User: A lone tryptophan sits on a strand of this target, a DUF1439 domain-containing protein from Pseudomonadota. What does a nanobody need in order to bind there?

Target: MHRRSLLNHLTAACALASLPGLAQAQAQPRWTVPLEQLQERVAQRFPLRYPVQGMLDLTVHTPQLAALPAANRLSAAMAVDAAGQALRRAHSGQLVVEFALRYEPSDRTVRAHQLRLARLQFPTLQPAVVELLNVYGPALAQQSLMEVVLHQVKPQELALLDGLGLQPGPLVVTERGVTVEMVPAAPVRSPG

Starting nanobody: QVQLQESGGGLVQPGGSLRLSCAASGFTFSRMDMYWVRQAPEKGLEWVSTIDPSGSETYYKDSVKGRFTVSRDNAKNTLYLQMNSLKPEDAAQYYCATSNEDYIFGPYRGQGTQVTVSS

Predicted starting complex, target first:
Amino acid sequence: MHRRSLLNHLTAACALASLPGLAQAQAQPRWTVPLEQLQERVAQRFPLRYPVQGMLDLTVHTPQLAALPAANRLSAAMAVDAAGQALRRAHSGQLVVEFALRYEPSDRTVRAHQLRLARLQFPTLQPAVVELLNVYGPALAQQSLMEVVLHQVKPQELALLDGLGLQPGPLVVTERGVTVEMVPAAPVRSPG
Amino acid sequence: QVQLQESGGGLVQPGGSLRLSCAASGFTFSRMDMYWVRQAPEKGLEWVSTIDPSGSETYYKDSVKGRFTVSRDNAKNTLYLQMNSLKPEDAAQYYCATSNEDYIFGPYRGQGTQVTVSS
Repeated sequence: MHRRSLLNHLTAACALASLPGLAQAQAQPRWTVPLEQLQERVAQRFPLRYPVQGMLDLTVHTPQLAALPAANRLSAAMAVDAAGQALRRAHSGQLVVEFALRYEPSDRTVRAHQLRLARLQFPTLQPAVVELLNVYGPALAQQSLMEVVLHQVKPQELALLDGLGLQPGPLVVTERGVTVEMVPAAPVRSPG
Repeated sequence: QVQLQESGGGLVQPGGSLRLSCAASGFTFSRMDMYWVRQAPEKGLEWVSTIDPSGSETYYKDSVKGRFTVSRDNAKNTLYLQMNSLKPEDAAQYYCATSNEDYIFGPYRGQGTQVTVSS
């Protein structure tokens, strides 16, 4: 192996490493929604009632959101009350769900998807009743197929982005909240 | 209620400098991304710059990179845009913008400040 051949190989590697400027030239604006703002938006939809087989009613109260950045997910911890004809009194418990976020461009919605039940506890209910809630509650049992619309994006919210020729792209969960990276949209041509 | 007031615009010669300010109130300024956008006659809105809540991450449109510097003072609830080496194509109405609790993706913007570049 000749010394000149090795030097040419190292020179080529250095030249390839010196092209990072193209990545910077493609920078796009991004948008962070603070977790507190998202918390307040979601809270407007509570309390929710879920009837279970006509025997029980679950009332789910305002969630406490937390960020899970390593998993790119949020968690929602909620107080829940169970009451109904099958129970002599109301029972209090806890519900924790985890979910990912996505933006749906076709109807301009932000959705929770891939919901998973992380905890369901009722200290004063029999375990068999808790298992029944898990099997027959559609909101609890079909987490991988259920999407929940969290926010309908209004035309006014997109006015600046539309003027810039951008639309929302990937949603990334961070410690601060949800970062939205913007991506190009199809251009809209105005008649002059 | 979100309020944004831009100032610091004016007439400057090509190659000159201006510093724009944006006074903010009615929201937690230190938690929000802030933006500069501009609109020239017969052009649409154009994104200029973005700065994160801490001020540590800044982003620029390619045509202003190296000439414009965005900064913020969270103690004063104020956003700045230092514009150097101004060109005629930089002449526009400049707006600061941020989101608010009613509009997650749609920024609220002020009334703007005019920058004119002519000799």

Advisor: Each variant is compared with the current lead, initially this nanobody. Structures and binding outcomes alike are computed, with no experiment behind them. Numbering is sequential along each chain, not an antibody scheme. Substituted residues are the binder's, and the partners they touch are the target's.

User: What does T50N do in CDR2?

Advisor: Thr50 has no assignable contacts, because the starting nanobody cannot be placed reliably. Predicted binding is stronger, and this variant becomes the current lead. Asn50 hydrogen-bonds to the backbone of target Arg30, which may help position the binder along that strand.

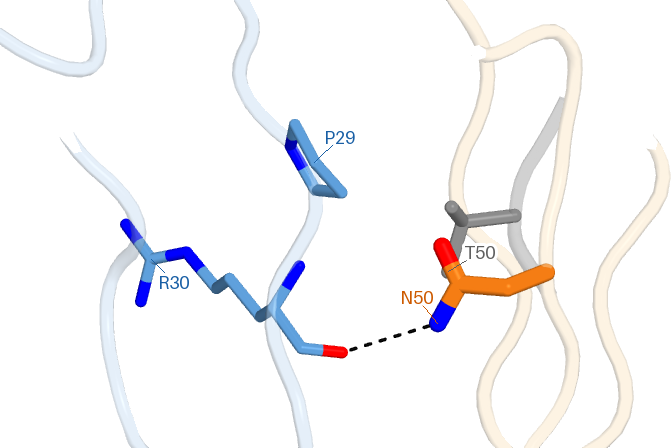
T50N beside target Pro29 and Arg30, with the old side chain gray, the new one orange and target residues blue. These views use one predicted model apiece and draw its polar contacts as dashes; some don't hold up in repeat predictions, and the text doesn't count them.

User: And Y59T, also in CDR2?

Advisor: Tyr59 makes no consistent contact. Predicted binding is essentially unchanged, so the lead stays. Thr59 only grazes target Gln28 and Arg30, suggesting a peripheral position.

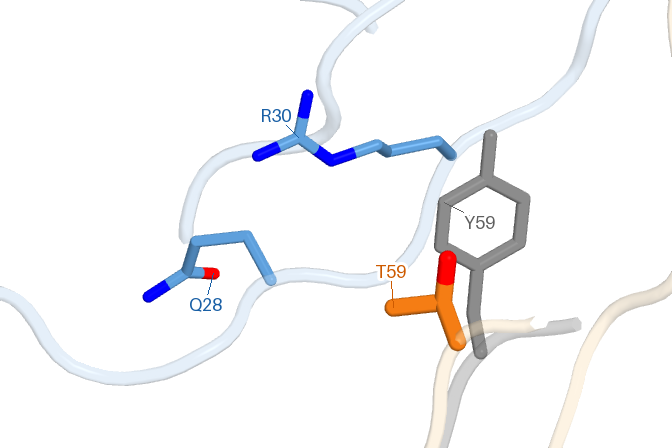
Y59T near target Gln28 and Arg30.

User: What about Y35W/Y59T/P107L?

Advisor: Tyr35 in CDR1 rests on target Trp31, the lone tryptophan. Tyr59 has no regular partner, and Pro107 in CDR3 lies against Gln156 and Glu157. Predicted binding is greatly improved, and all three substitutions carry forward.

Trp35 spans target Pro29, Arg30, Trp31, Leu161 and Leu164 and hydrogen-bonds to the Arg30 backbone. Leu107 meets Trp31 and Leu160 and forms a backbone hydrogen bond with Glu157, while Thr59 stays unengaged. Binder Asp33 gains a salt bridge to Arg176. Fuller coverage of the nonpolar surface between strand and helix probably helps, though this variant cannot apportion the credit.

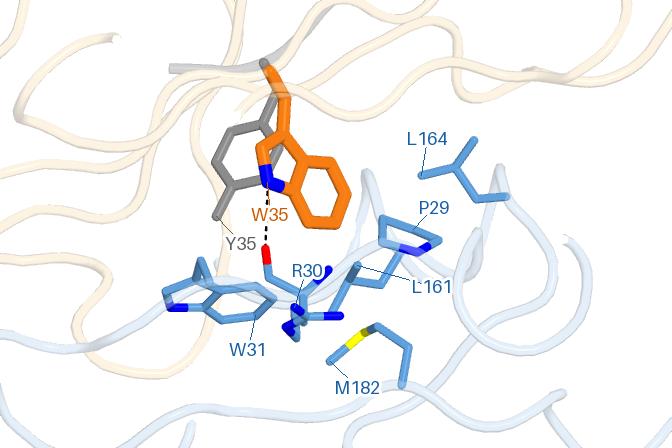
Y35W among target Pro29, Arg30, Trp31, Leu161 and Leu164.

User: How does Y103D fare in CDR3?

Advisor: Tyr103 leans on target Gln156 and Glu157. The substitution is expected to hurt. Asp103 forms a salt bridge with Lys154 but sits close to Glu157, so repulsion and lost aromatic packing may outweigh the gain.

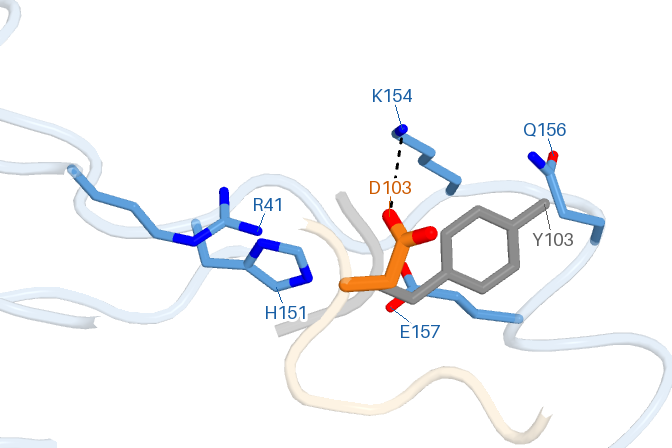
Y103D near target Lys154, Gln156 and Glu157.

User: What happens with W35Y/T59Y/I104F?

Advisor: Trp35 bridges the target's strand and helix, Thr59 is free, and Ile104 in CDR3 touches Val33 and Arg41. Predicted binding is much weaker. Tyr35 keeps Arg30 and Trp31 but loses Pro29 and both leucines, Tyr59 brushes Arg30, and Phe104 reaches Val33, Leu38, Val110 and His151. The smaller ring at 35 is a plausible cause, but the effects are entangled.

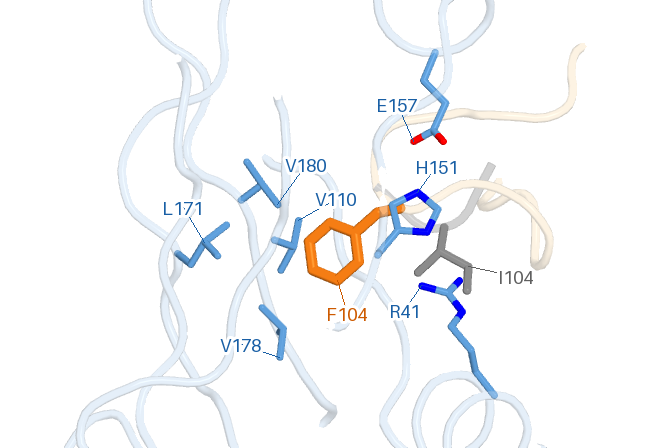
I104F near target Arg41, Val110, His151 and Glu157.

User: And I104F alone?

Advisor: Ile104 sits against target Val33 and Arg41. The change is predicted to be damaging. Phe104 touches more residues, including Leu38, Val110 and Val180, but binder Phe105 loses Val33 and Leu38. The added ring may displace its neighbour.

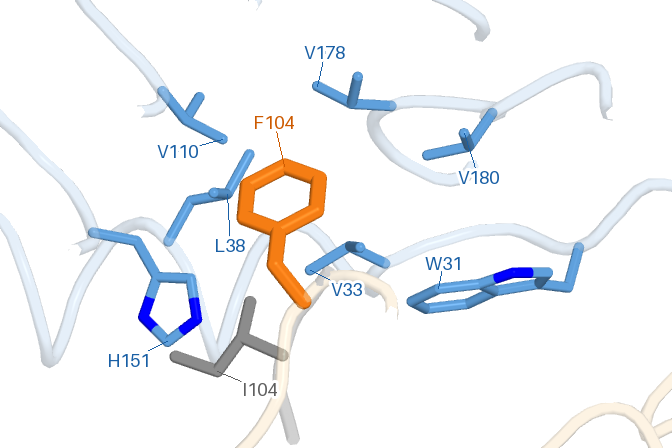
I104F among target Val33, Leu38, Val110, His151 and Val180.

User: What about D33E/N100Q/D102R?

Advisor: Asp33 in CDR1 touches target Trp31, hydrogen-bonds to the Thr32 backbone and pairs with Arg176. In CDR3, Asn100 makes a backbone hydrogen bond to Gln37, and Asp102 skims Arg41 and Glu157. Predicted binding is reduced. Glu33 keeps Trp31 and Thr32 but loses the salt bridge, Gln100 has no stable partner, and Arg102 makes a backbone hydrogen bond to Arg41. Either lost polar link could contribute.

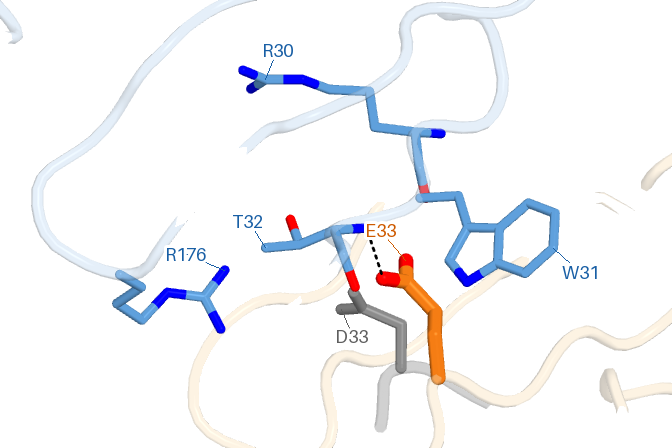
D33E near target Trp31, Thr32 and Arg176.

User: How does W35Y/Y103D/G106P compare?

Advisor: Trp35 covers the patch around target Trp31, Tyr103 meets Gln156 and Glu157, and Gly106 in CDR3 hardly reaches Trp31 and Glu157. Together these substitutions are expected to hurt badly. Tyr35 loses both leucines, Asp103 approaches the like-charged Glu157, and Pro106 rests on Trp31 and Leu160. Y103D is unfavorable alone, so the proline need not share the blame.

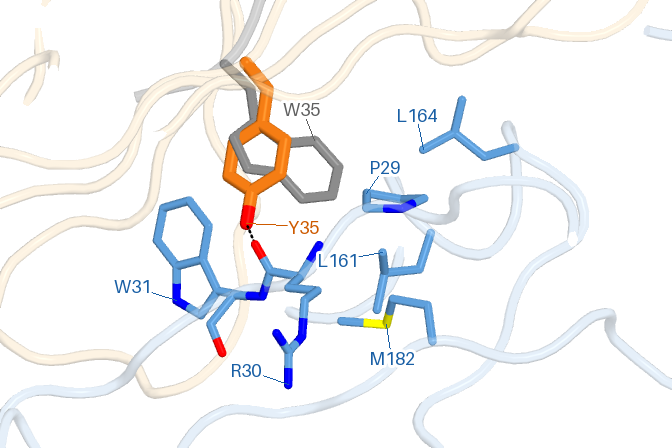
W35Y beside target Trp31, Leu161 and Leu164.

User: And R31H/W35D/G106V?

Advisor: Binder Arg31 in CDR1 makes a backbone hydrogen bond to target Arg176, Trp35 fills the nonpolar patch, and Gly106 makes only glancing contact. Predicted binding is far weaker, and no reliable complex emerges. Burying a charge at 35 would probably be costly, but there are no contacts to confirm that explanation.

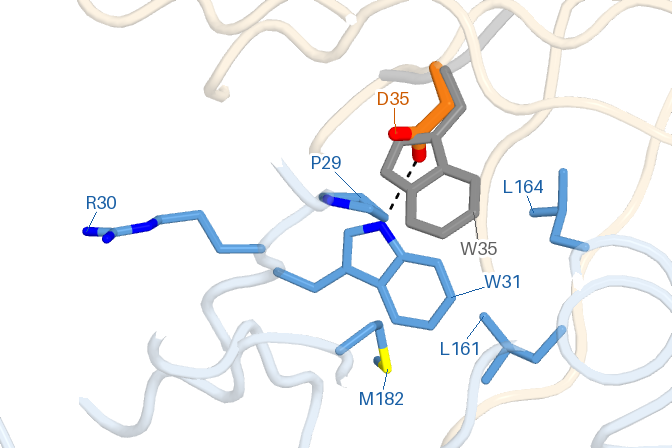
W35D with target Pro29, Trp31, Leu161 and Leu164.

User: What does W35Y do by itself?

Advisor: Trp35 reaches from target Pro29, Arg30 and Trp31 across to Leu161 and Leu164. With tyrosine, predicted binding is weaker. Tyr35 holds the strand through packing and hydrogen bonds to the Arg30 and Trp31 backbone, but misses the leucines. Reaching the helix apparently takes the larger ring.

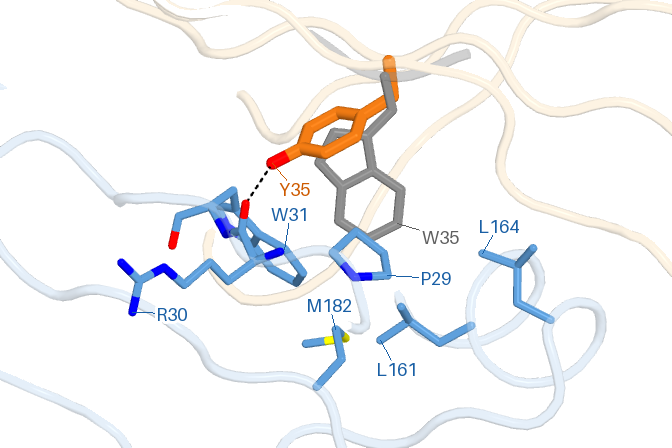
W35Y among target Pro29, Arg30, Trp31, Leu161 and Leu164.

User: What about I104L?

Advisor: Ile104 contacts target Val33 and Arg41. Its isomer is predicted to be damaging. Leu104 keeps Val33, trades Arg41 for His151 and adds a backbone hydrogen bond to Glu157, while target Arg176 switches from binder Asp33 to Asp52. Taken with I104F, this suggests that isoleucine's shape matters beyond its hydrophobicity.

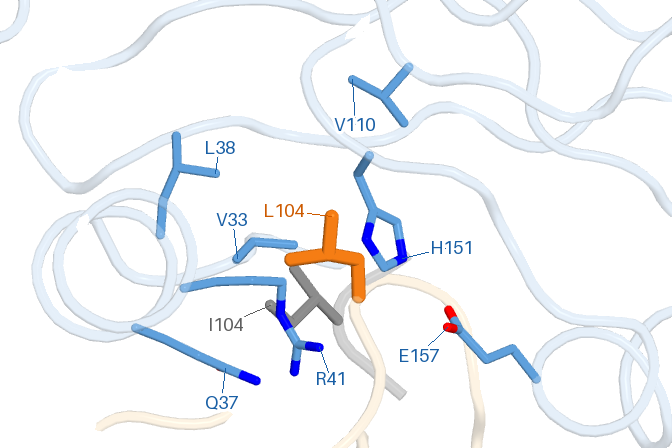
I104L near target Val33, Arg41, His151 and Glu157.

User: And L107K?

Advisor: Leu107 lies against target Trp31 and Leu160, with a backbone hydrogen bond to Glu157. Predicted binding is reduced. Lys107 retains only Trp31, probably because a charged side chain suits this nonpolar spot less well.

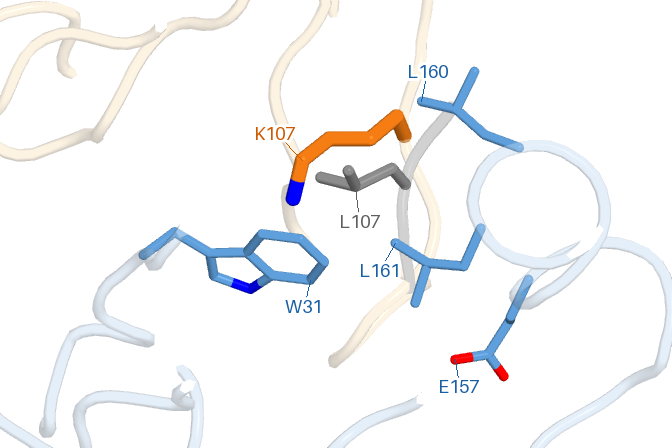
L107K beside target Trp31, Glu157 and Leu160.

User: How does G106P fare alone?

Advisor: Gly106 scarcely contacts target Trp31 and Glu157. The substitution is predicted to be advantageous and joins the current lead. Pro106 presses against Trp31, binder Trp35 adds Met182, and binder Asp102 and Tyr103 gain backbone hydrogen bonds to Arg41 and Gln37, respectively, although a few other contacts go. Proline may both add packing and stiffen CDR3 in a useful shape.

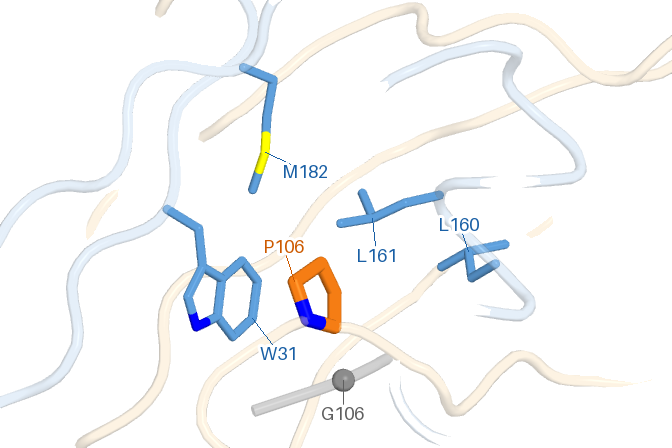
G106P near target Trp31 and Leu160, with the old binder laid onto the new pose.

User: What does W35Q do?

Advisor: Trp35 now touches target Met182 as well as the strand and both leucines. Glutamine is expected to hurt. Gln35 keeps only the hydrogen bond to the Arg30 backbone and contact with Trp31, so that bond seems insufficient without broad nonpolar packing.

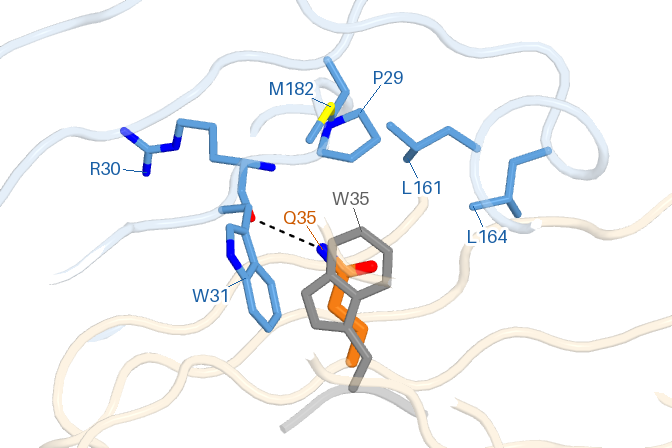
W35Q among target Arg30, Trp31, Leu161, Leu164 and Met182.

User: And D33Y?

Advisor: Asp33 engages target Trp31, the Thr32 backbone and Arg176. Predicted binding is sharply reduced. Tyr33 keeps the first two but cannot form the salt bridge, and binder Trp35 loses Arg30 and Leu164. Both lost charge and added bulk may be responsible.

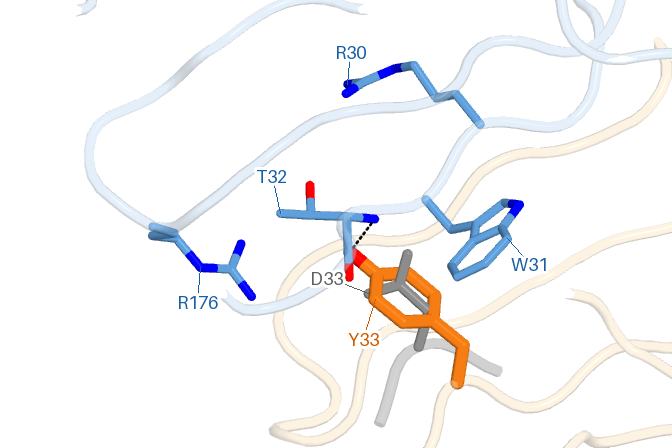
D33Y beside target Arg30, Trp31, Thr32 and Arg176.

User: What about D33A/T59Q/P106Y?

Advisor: Asp33 holds those same three partners, Thr59 grazes target Gln28, and Pro106 rests on Trp31. The combination is predicted to be severely damaging. The binder shifts: Ala33 keeps only Trp31, Gln59 meets Arg30, and Tyr106 lies against Gln156 and Glu157 instead. Losing the salt bridge and the proline may loosen the arrangement, though their shares cannot be separated.

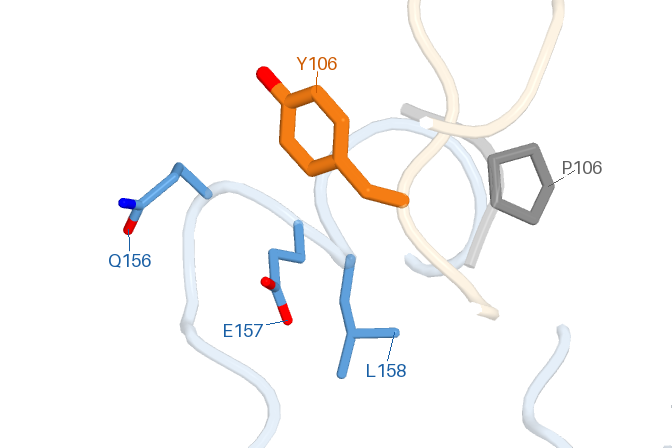
P106Y near target Gln156, Glu157 and Leu158, with the old binder laid onto the new pose.

User: Which design ranks highest overall?

Advisor: The one carrying Y35W/T50N/Y59T/G106P/P107L, whose predicted binding is far stronger than the starting nanobody's, with a confidently modelled interface.

Its sequence: QVQLQESGGGLVQPGGSLRLSCAASGFTFSRMDMWWVRQAPEKGLEWVSNIDPSGSETTYKDSVKGRFTVSRDNAKNTLYLQMNSLKPEDAAQYYCATSNEDYIFPLYRGQGTQVTVSS

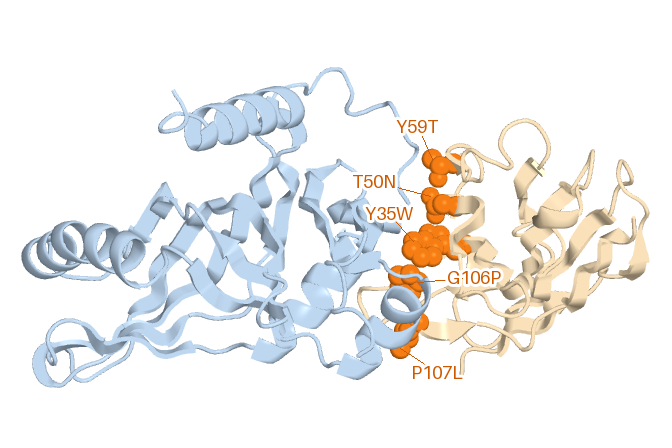
The whole final complex, with the target pale blue, the binder pale orange and side chains that differ from the start as orange spheres.

User: So what does this target want from a binder?

Advisor: The predictions favor nonpolar cover around target Trp31: tryptophan at binder position 35 to span strand and helix, proline at 106 and leucine at 107. They also favor aspartate at 33 facing target Arg176, isoleucine at 104 against Val33, and tyrosine over aspartate at 103. Asparagine is preferred to threonine at 50, although its early hydrogen bond is not among the final contacts, while 59 tolerates tyrosine or threonine.

Binder Phe105 sits among target Val153, Leu158, Leu161, Pro168 and Val180, and the binder's framework adds packing through Val37, Leu45 and Trp47, but no variant tests these positions.

The predictions argue against smaller or polar side chains at 35, giving up the salt bridge at 33, an acid at 103 beside target Glu157, lysine at 107, and leucine or phenylalanine at 104, even when the replacement touches more of the target.